The target was the UPF0102 protein L8106_15964 from Oscillatoriales.

Target sequence: MTIPFSSRNSSSQSQKIGTLGEQLVQAWLKQQGWEILFHQYRCRWGEIDLIAREVKDPKVQSKLDSTVIFVEVKTRSKRNWDSDGLLAITPSKQTKLIKSAQIFLSDHPELADSPCRFDVALVRCDRSLAFNFNSDSKTMAQKPSFPTLTLSQPIEFRGYQLIIQNYIQSAFGDDS

Starting minibinder sequence: SPPPRLFRIERRELASGGVEYIVSATHRGRTIAYTLRFPAGTSDAEIREAKRRAYRAILKAFQ

The predicted pose of the binder on its target:
């Protein structure tokens, strides 16, 4: 059976806006004081979009463990936006995310005893109407730097308008 | 309330110079724990691998 060309072509645009949304949330988390441990962590149970660890203030010298967060990034255009459905994580998806987090922690024993949280980021991504934006991908490929990011405030990036519309802490959890 | 923990670990140094770990997880009110003991001089890599196996065994036991 030959590999269908149309499925490969149609997925490249969807992968592009999804990757942009993940890059945006990753940058925002860094600005909020999180250390990114993994982007697109994959295991047999599924994929986790972002894994990050809280960076503790060294002046506090607390014995409190840093929290590890597992973040699902949902990126949609205005045309496909349904905020109520975007916030919902199905029980099947929740199970896969929890199992993937458990596998991650089992493979990183130094983090396994960390407090854990499952978060959801909602990103809106639309083609930019601002035509002065530099579309030269070579300039952006030099490790693009995001400006200071604020929830619900649009930015221009690589020909897109991007917004972290919502960030939901503790969207669901394994209530152990 | 504090965020939940998927695993817990307690560490104790032994009088022999070795180390003991108790690794555990709780799911739906049930706790499974394993005790790991290592003599003095056990490498960090061996301890890490043993912890990994114990965590995987806990996950398997909850299935």
């Amino acid at each position: 059976m030959t590999i269908p060309f149309s499925s490969r072509n149609s997925s490249s645009q969807s992968q592009k806006i999804g990757t942009l949304g993940e890059q945006l949330v990753q940058a925002w988390l860094k600005q909020q004081g999180w250390e990114i441990l993994f982007h697109q962590y994959r295991c047999r149970w599924g994929e986790i979009d972002l894994i990050a660890r809280e960076v503790k203030d060294p002046k506090v010298q607390s014995k409190l463990d840093s929290t590890v967060i597992f973040v699902e990034v949902k990126t949609r255009s205005k045309r496909n936006w349904d905020s109520d459905g975007l916030l919902a994580i199905t029980p099947s998806k929740q199970t896969k995310l929890i199992k993937s987090a458990q596998i991650f922690l089992s493979d990183h024993p130094e983090l396994a005893d960390s407090p854990c949280r499952f978060d959801v980021a909602l990103v809106r991504c639309d083609r930019s109407l601002a035509f002065n934006f530099n579309s030269d991908s070579k300039t952006m490929a030099q490790k693009p730097s995001f400006p200071t990011l604020t929830l619900s405030q649009p930015i221009e990036f690589r020909g897109y308008q991007l917004i972290i519309q919502n960030y939901i802490q503790s969207a669901f959890g394994d209530d152990s | 309330s504090p965020p939940p923990r998927l695993f817990r670990i307690e560490r104790r140094e032994l009088a022999s110079g070795g180390v003991e770990y108790i690794v555990s997880a709780t799911h739906r009110g049930r706790t499974i724990a394993y005790t790991l003991r290592f003599p003095a001089g056990t490498s960090d890599a061996e301890i890490r691998e043993a912890k990994r196996r114990a965590y995987r065994a806990i996950l398997k036991a909850f299935q």

None of these binders was made or assayed, so every structure and every effect on binding is a prediction.

## Design 1: Ile9Ala

Ile9Ala shortened a side chain on the binder's first strand, and the design scored far above the starting sequence. Alanine still lay against target Asp113, as isoleucine had. Binder Phe7 gained a contact with target Ser106, while binder Arg5 lost its salt bridge to target Asp113 and binder Lys51 left target Pro109. These contacts do not explain so large a gain, although the β-branched isoleucine may have fitted awkwardly. Ala9 was carried forward.

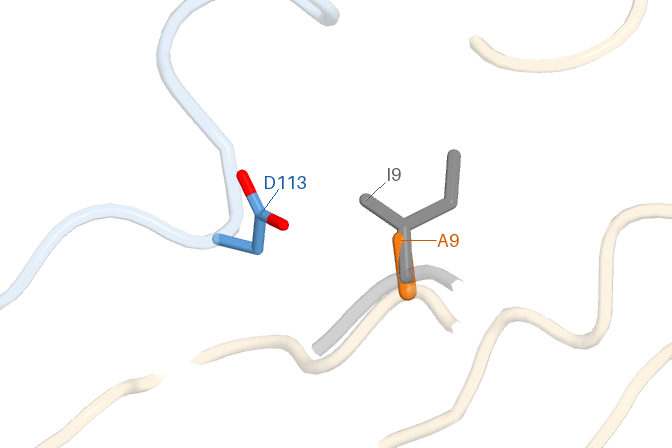
Ile9Ala beside target Asp113, with the old side chain in gray, the new one in orange and the target in blue. These views use one predicted model apiece and draw its polar contacts as dashes; the description keeps to bonds found in a majority of the models.

## Design 2: Tyr55Ile

The predicted effect of Tyr55Ile, in the binder's helix, was negative. Tyrosine had covered target Ser106, Pro109 and Ala112, whereas isoleucine fell short of Ala112. Binder Phe7 and Leu59 also lost touch with target Ser106 and Ile103, respectively. A long, flat ring probably spanned this helical surface better than a compact aliphatic group, and Tyr55 was retained.

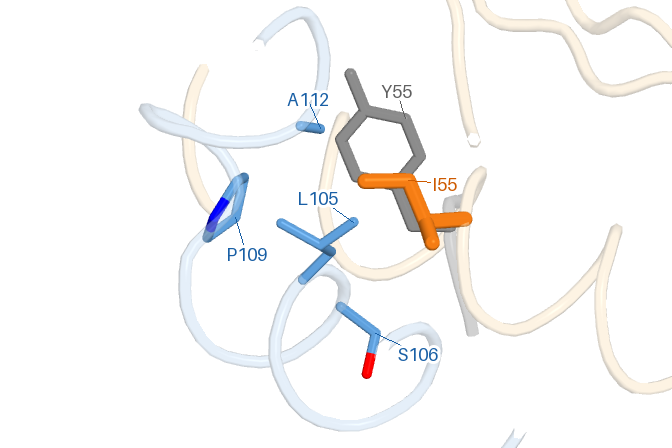
Tyr55Ile with target Leu105, Ser106, Pro109 and Ala112.

## Design 3: Ala9Met, Leu59Ile, Gln63Glu

This design combined Ala9Met in the first strand, Leu59Ile in the helix and Gln63Glu at the C-terminus. It scored above the best design so far. Met9 kept the contact with target Asp113, and Ile59 kept those with target Gln102 and Ile103. Where Gln63 had only grazed target Trp45, the negatively charged Glu63 formed a salt bridge with target Arg44. That pairing may have helped, but no mutation could be credited individually. All three were kept.

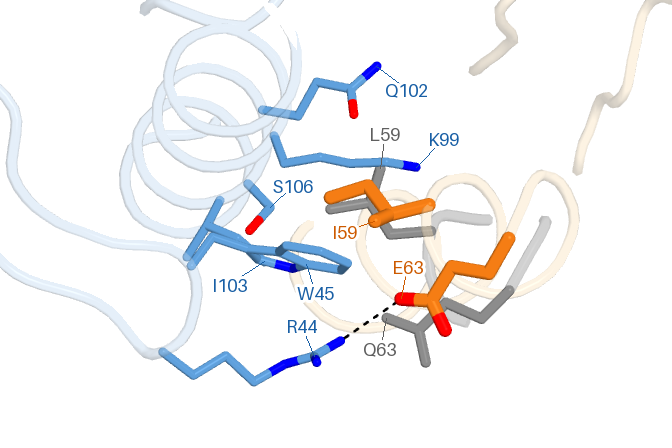
Leu59Ile and Gln63Glu among target residues including Arg44, Trp45, Gln102 and Ile103.

## Design 4: Leu6Val, Arg56Leu, Ile59Lys

Leu6Val in the N-terminal loop, together with Arg56Leu and Ile59Lys in the helix, had a strongly negative predicted effect. No reliable complex emerged, leaving only the old contacts to interpret. Leu6 had rested on target Gln102, Leu105, Cys116 and Asp174, and Ile59 on target Gln102 and Ile103. Arg56 had made a hydrogen bond to target Ser106 and a salt bridge to target Asp107, both impossible for a leucine side chain. Any of the mutations could have contributed, and none was kept.

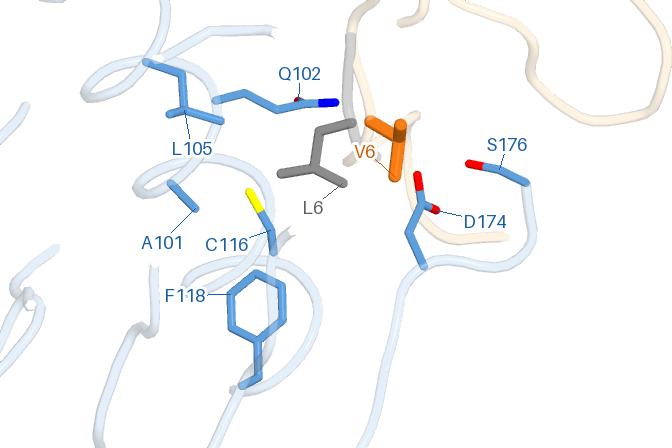
Leu6Val laid onto the earlier design's pose, near target Gln102, Leu105, Cys116 and Asp174.

## Design 5: Arg48Tyr

With Arg48Tyr in its helix, the binder scored below the best design so far. Arginine had hydrogen-bonded to the backbone of target Asp107 and paired with target Glu110. Tyrosine preserved a contact with target Pro109, but lost the backbone bond and offered Glu110 only a hydrogen bond. This acidic patch appeared to prefer a positive charge, and Arg48 stayed.

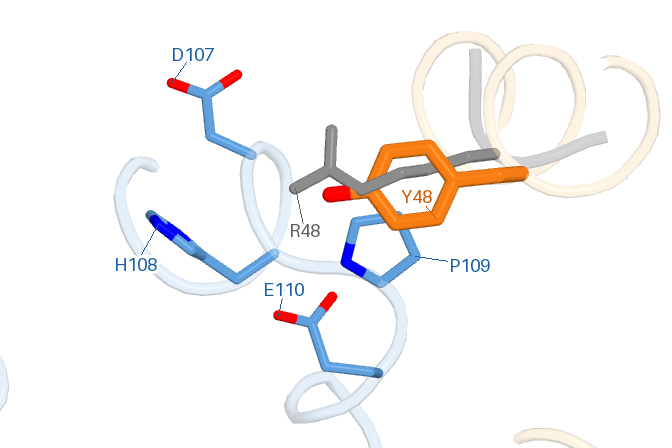
Arg48Tyr with target Asp107, His108, Pro109 and Glu110.

## Design 6: Pro3Ile, Met9Ile, Glu63Ala

Pro3Ile in the N-terminal loop was joined by Met9Ile and Glu63Ala. The predicted effect was large and negative, and the set was dropped. Ile3 added target Cys116 to an existing contact with target Pro115, and Ile9 still met target Asp113, but Ala63 could not keep the salt bridge to target Arg44. The lost charge was one plausible cause. Another was isoleucine at position 9, whose removal had helped in design 1.

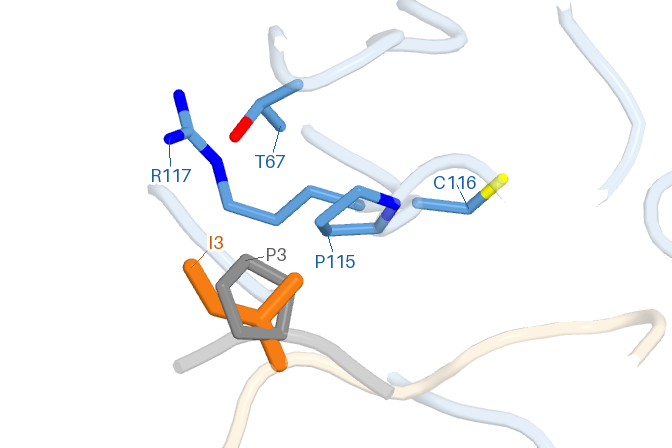
Pro3Ile with target Thr67, Pro115, Cys116 and Arg117.

## Design 7: Arg5Leu

The loop mutation Arg5Leu scored far below the best design so far and was discarded. Arginine had paired with target Asp65, hydrogen-bonded to the backbone of target Asp113 and lain against target Pro115. The mutant could not be placed with confidence, but a leucine side chain has no polar group, which probably suited these acidic loops poorly.

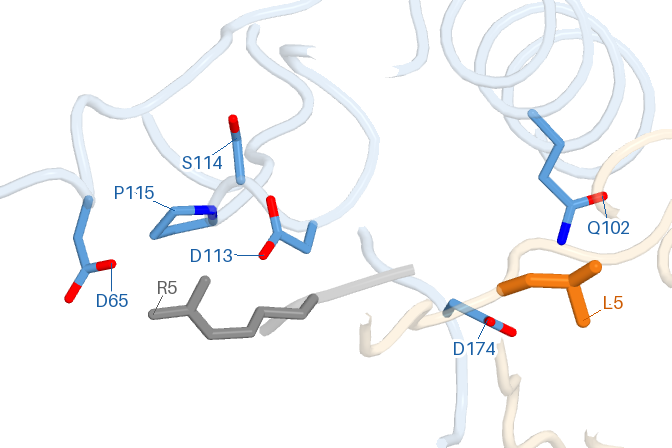
Arg5Leu superimposed on the earlier design's pose, near target Asp65, Asp113 and Pro115.

## Design 8: Leu6Val

On its own, Leu6Val had a strongly negative predicted effect, and the binding mode was again uncertain. Valine is one carbon smaller and branches nearer the backbone, so it may not have reached the surface that leucine covered around target Leu105 and Cys116. This mutation was enough to account for design 4, though that did not show its two companions to be harmless. Leu6 was retained.

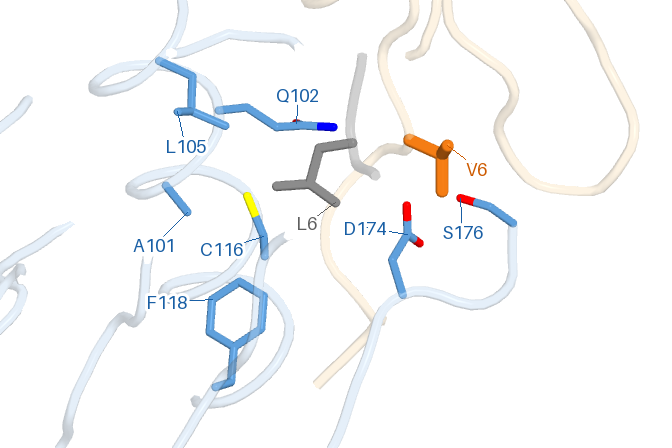
Leu6Val on the earlier design's pose, near target Ala101, Leu105, Cys116 and Phe118.

## Design 9: Tyr55Val

Tyr55Val put a small branched residue in the helix and scored far below the best design so far. No dependable model of the complex resulted. Valine presumably covered even less of target Ser106, Pro109 and Ala112 than isoleucine had, and it is also a poor helix former. Tyrosine remained.

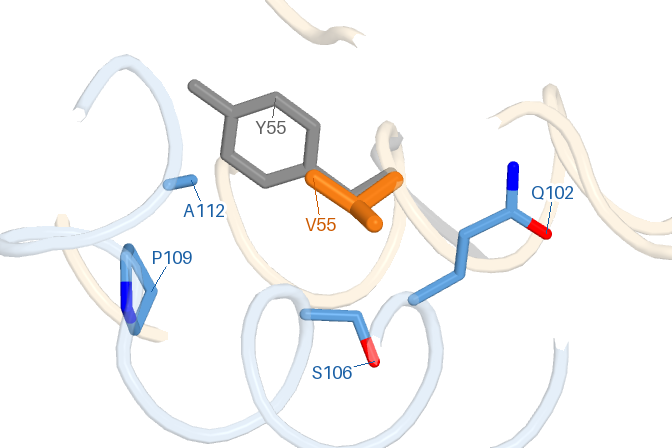
Tyr55Val laid onto the earlier design's pose, with target Gln102, Ser106, Pro109 and Ala112.

## Design 10: Ala25Arg

For Ala25Arg, on the binder's second strand, the predicted effect was positive. Alanine had made no consistent contact, whereas the long, cationic arginine reached target Asp174 and formed a salt bridge. Binder His27 also settled against that aspartate. Binder Ile59 gained a contact with target Lys99, and binder Glu63 switched its salt bridge from target Arg44 to the same lysine. The gain probably came from this widening of the interface, and Arg25 was carried forward.

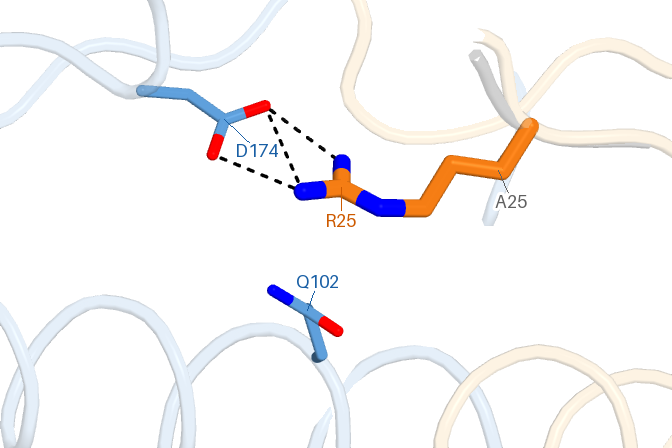
Ala25Arg with target Gln102 and Asp174.

## Design 11: Arg5Lys, Phe7Arg, Arg52Tyr

A design with Arg5Lys and Phe7Arg in the loop and Arg52Tyr in the helix scored far below the best design so far. Its position on the target was unresolved, and it was set aside. Phe7 had sat on target Gln102, Leu105 and Ala112, a largely nonpolar patch likely to resist a charge. Arg52 had been marginal, but lysine may not have reproduced the bonds from Arg5 to target Asp65 and Asp113. These effects could not be separated.

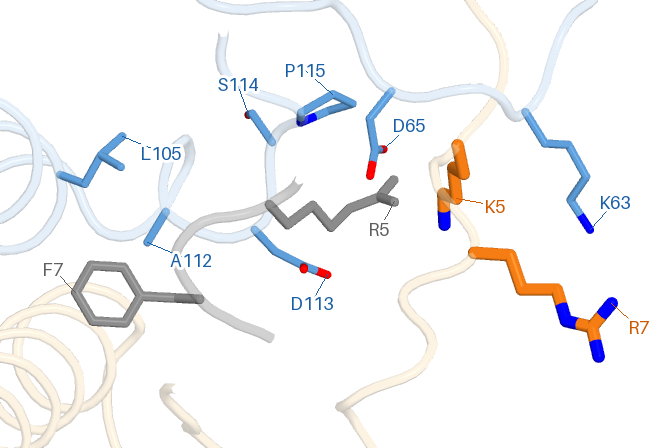
Phe7Arg and Arg5Lys on the earlier design's pose, near target Asp65, Leu105, Ala112 and Asp113.

## Design 12: Pro4Val, Phe7Ser, Lys51Leu

The loop mutations Pro4Val and Phe7Ser came with Lys51Leu in the helix, and their predicted effect was strongly negative. Val4 kept the backbone hydrogen bond to target Cys116 and added packing, while Leu51 still touched target Pro109. Ser7 exchanged the ring's nonpolar contacts for a hydrogen bond to the backbone of target Ala112, and binder Arg5 lost its salt bridge to target Asp65. Removing the ring was a likely cause, though losing the charge of Lys51 could also have mattered. None was kept.

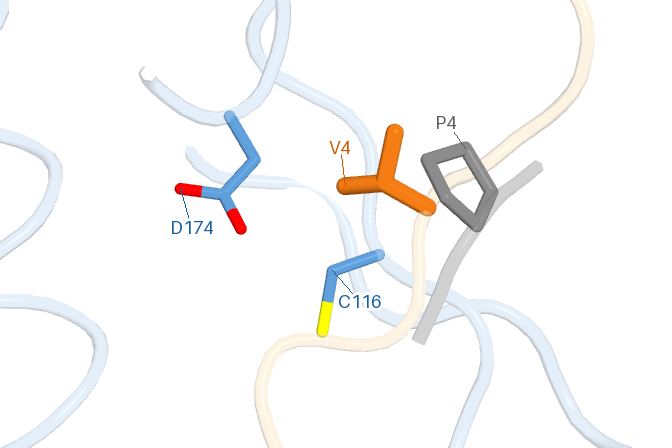
Pro4Val with target Cys116 and Asp174.

## Design 13: Lys51Glu

Lys51Glu reversed a charge in the helix and scored far below the best design so far, with no trustworthy complex to inspect. The lysine's contact with target Pro109 did not by itself explain such a loss. Glutamate may have been repelled by nearby target Asp107 and Glu110. Lys51 stayed.

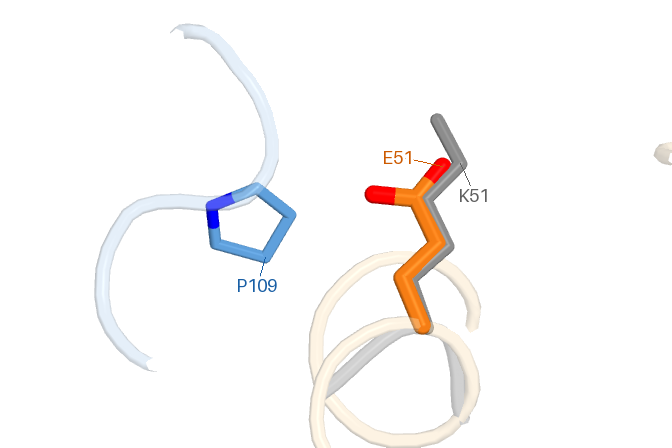
Lys51Glu superimposed on the earlier design's pose, beside target Pro109.

## Design 14: Leu6Gly

The predicted effect of Leu6Gly was strongly negative, and it was rejected. The mutant had no well-defined placement. Glycine removed the side chain that had met target Leu105, Cys116 and Asp174, and it may also have loosened the binder's loop. As with valine, the result suggested that leucine's reach mattered.

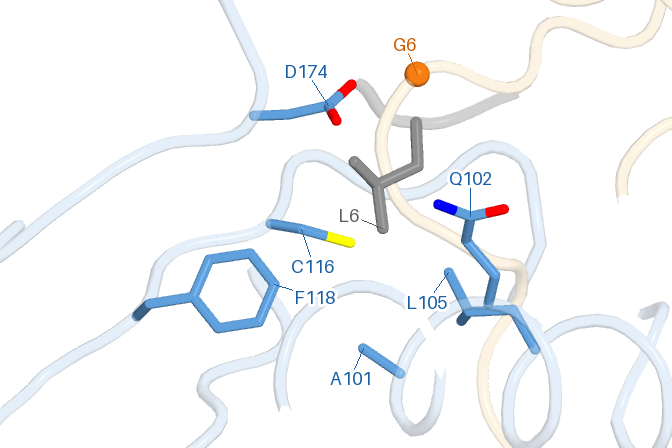
Leu6Gly on the earlier design's pose, near target Leu105, Cys116, Phe118 and Asp174.

## Design 15: Pro4Val

Pro4Val alone scored about level with the best design so far and was not adopted. Valine preserved the backbone bond to target Cys116 and added packing there and on target Asp174, while binder Ile59 and Glu63 lost hold of target Lys99. The loss in design 12 therefore seemed to involve Phe7Ser, Lys51Leu or both.

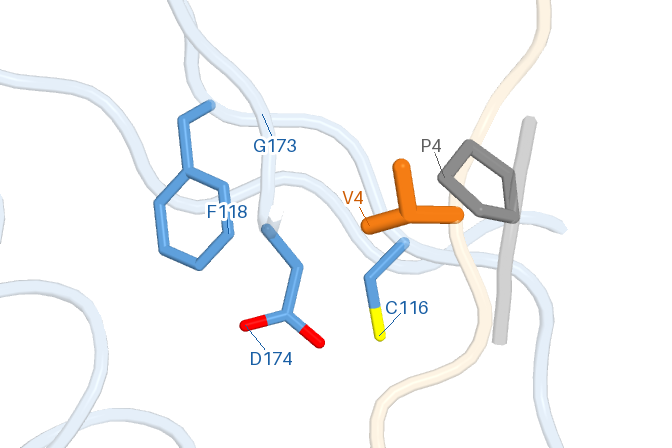
Pro4Val with target Cys116, Phe118, Gly173 and Asp174.

## Design 16: Arg8Lys

Arg8Lys, on the first strand, had a roughly neutral predicted effect. Both side chains only brushed target Asp113, so exchanging one positive residue for another probably altered little. Arg8 remained.

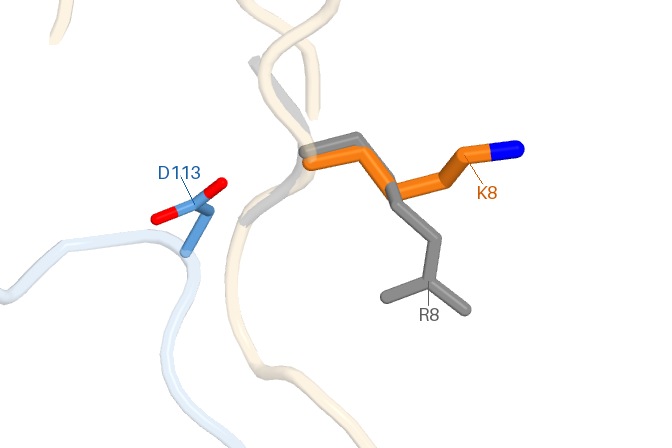
Arg8Lys beside target Asp113.

## Design 17: Pro4Phe, Arg5Tyr, Arg52Lys

With Pro4Phe, Arg5Tyr and Arg52Lys, the binder scored about the same as the best design so far. Phe4 kept the backbone bond and reached target Phe118, Gly173 and Asp174. Tyr5 gave up arginine's polar bonds but lay along target Asp113, Ser114 and Pro115, while binder Arg8 took up a salt bridge to that aspartate. Lys52 met target Asp107 and Pro109. Gains and losses may have cancelled, and the mutations were not carried forward.

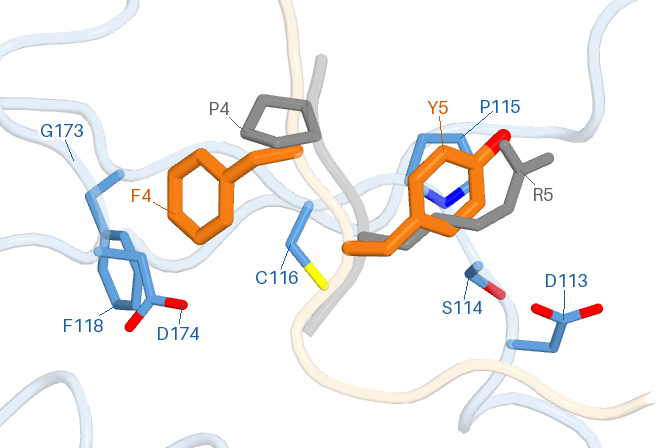
Pro4Phe and Arg5Tyr among target residues including Asp113, Pro115, Phe118 and Asp174.

## Design 18: Pro4Ile

The predicted effect of Pro4Ile was negligible, so proline stayed. Isoleucine held the backbone bond to target Cys116 and added packing there and on target Phe118, Gly173 and Asp174, but the contacts of binder Ile59 and Glu63 with target Lys99 were lost. Once again, extra packing at position 4 brought no net benefit.

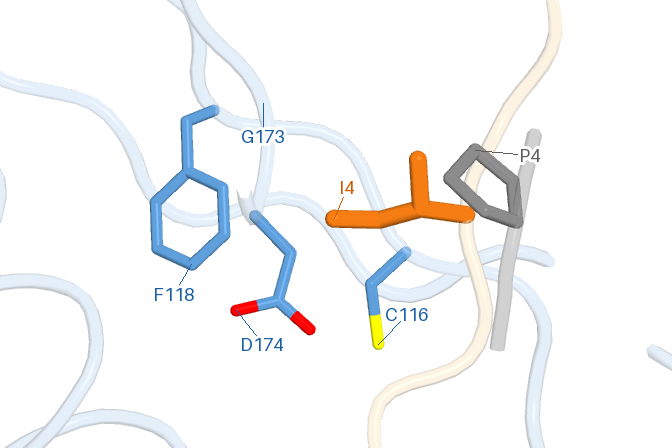
Pro4Ile with target Cys116, Phe118, Gly173 and Asp174.

## What the predictions favored

Design 10 was the best overall and scored far above the start, from which it differed by Ile9Met, Ala25Arg, Leu59Ile and Gln63Glu.

Final sequence: SPPPRLFRMERRELASGGVEYIVSRTHRGRTIAYTLRFPAGTSDAEIREAKRRAYRAIIKAFE

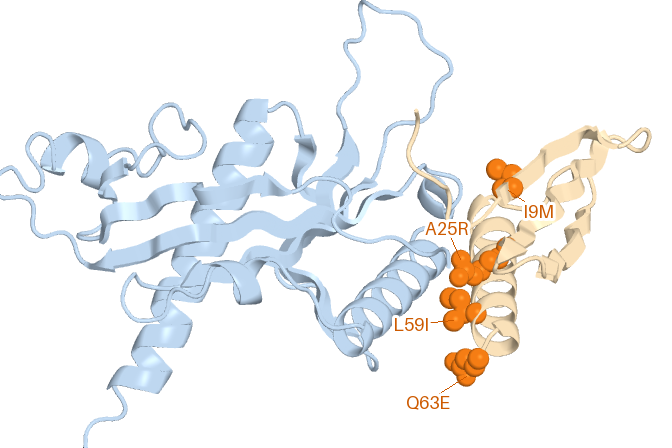
The final complex, with the target in pale blue, the binder in pale orange and the side chains that differ from the start as orange spheres.

In the binder's N-terminal loop, the predictions favored leucine at position 6 against target Leu105 and Cys116, and probably an aromatic ring at position 7, although that residue was never changed alone. Position 4 supplied a backbone hydrogen bond and tolerated several nonpolar side chains. Arginine suited position 5, facing target Asp65 and Asp113, with tyrosine tolerated in one combination.

In the binder's helix, they favored tyrosine at position 55 across target Ser106, Pro109 and Ala112, and positive residues at 48, 51 and probably 56, near target Asp107 and Glu110. Arginine at strand position 25 extended the interface to target Asp174. Binder Met9, Ile59 and Glu63 were supported only as a group.

The choices to avoid, according to the predictions, were isoleucine at binder position 9, leucine at 5, smaller side chains at 6 or 55, tyrosine at 48 and a negative charge at 51.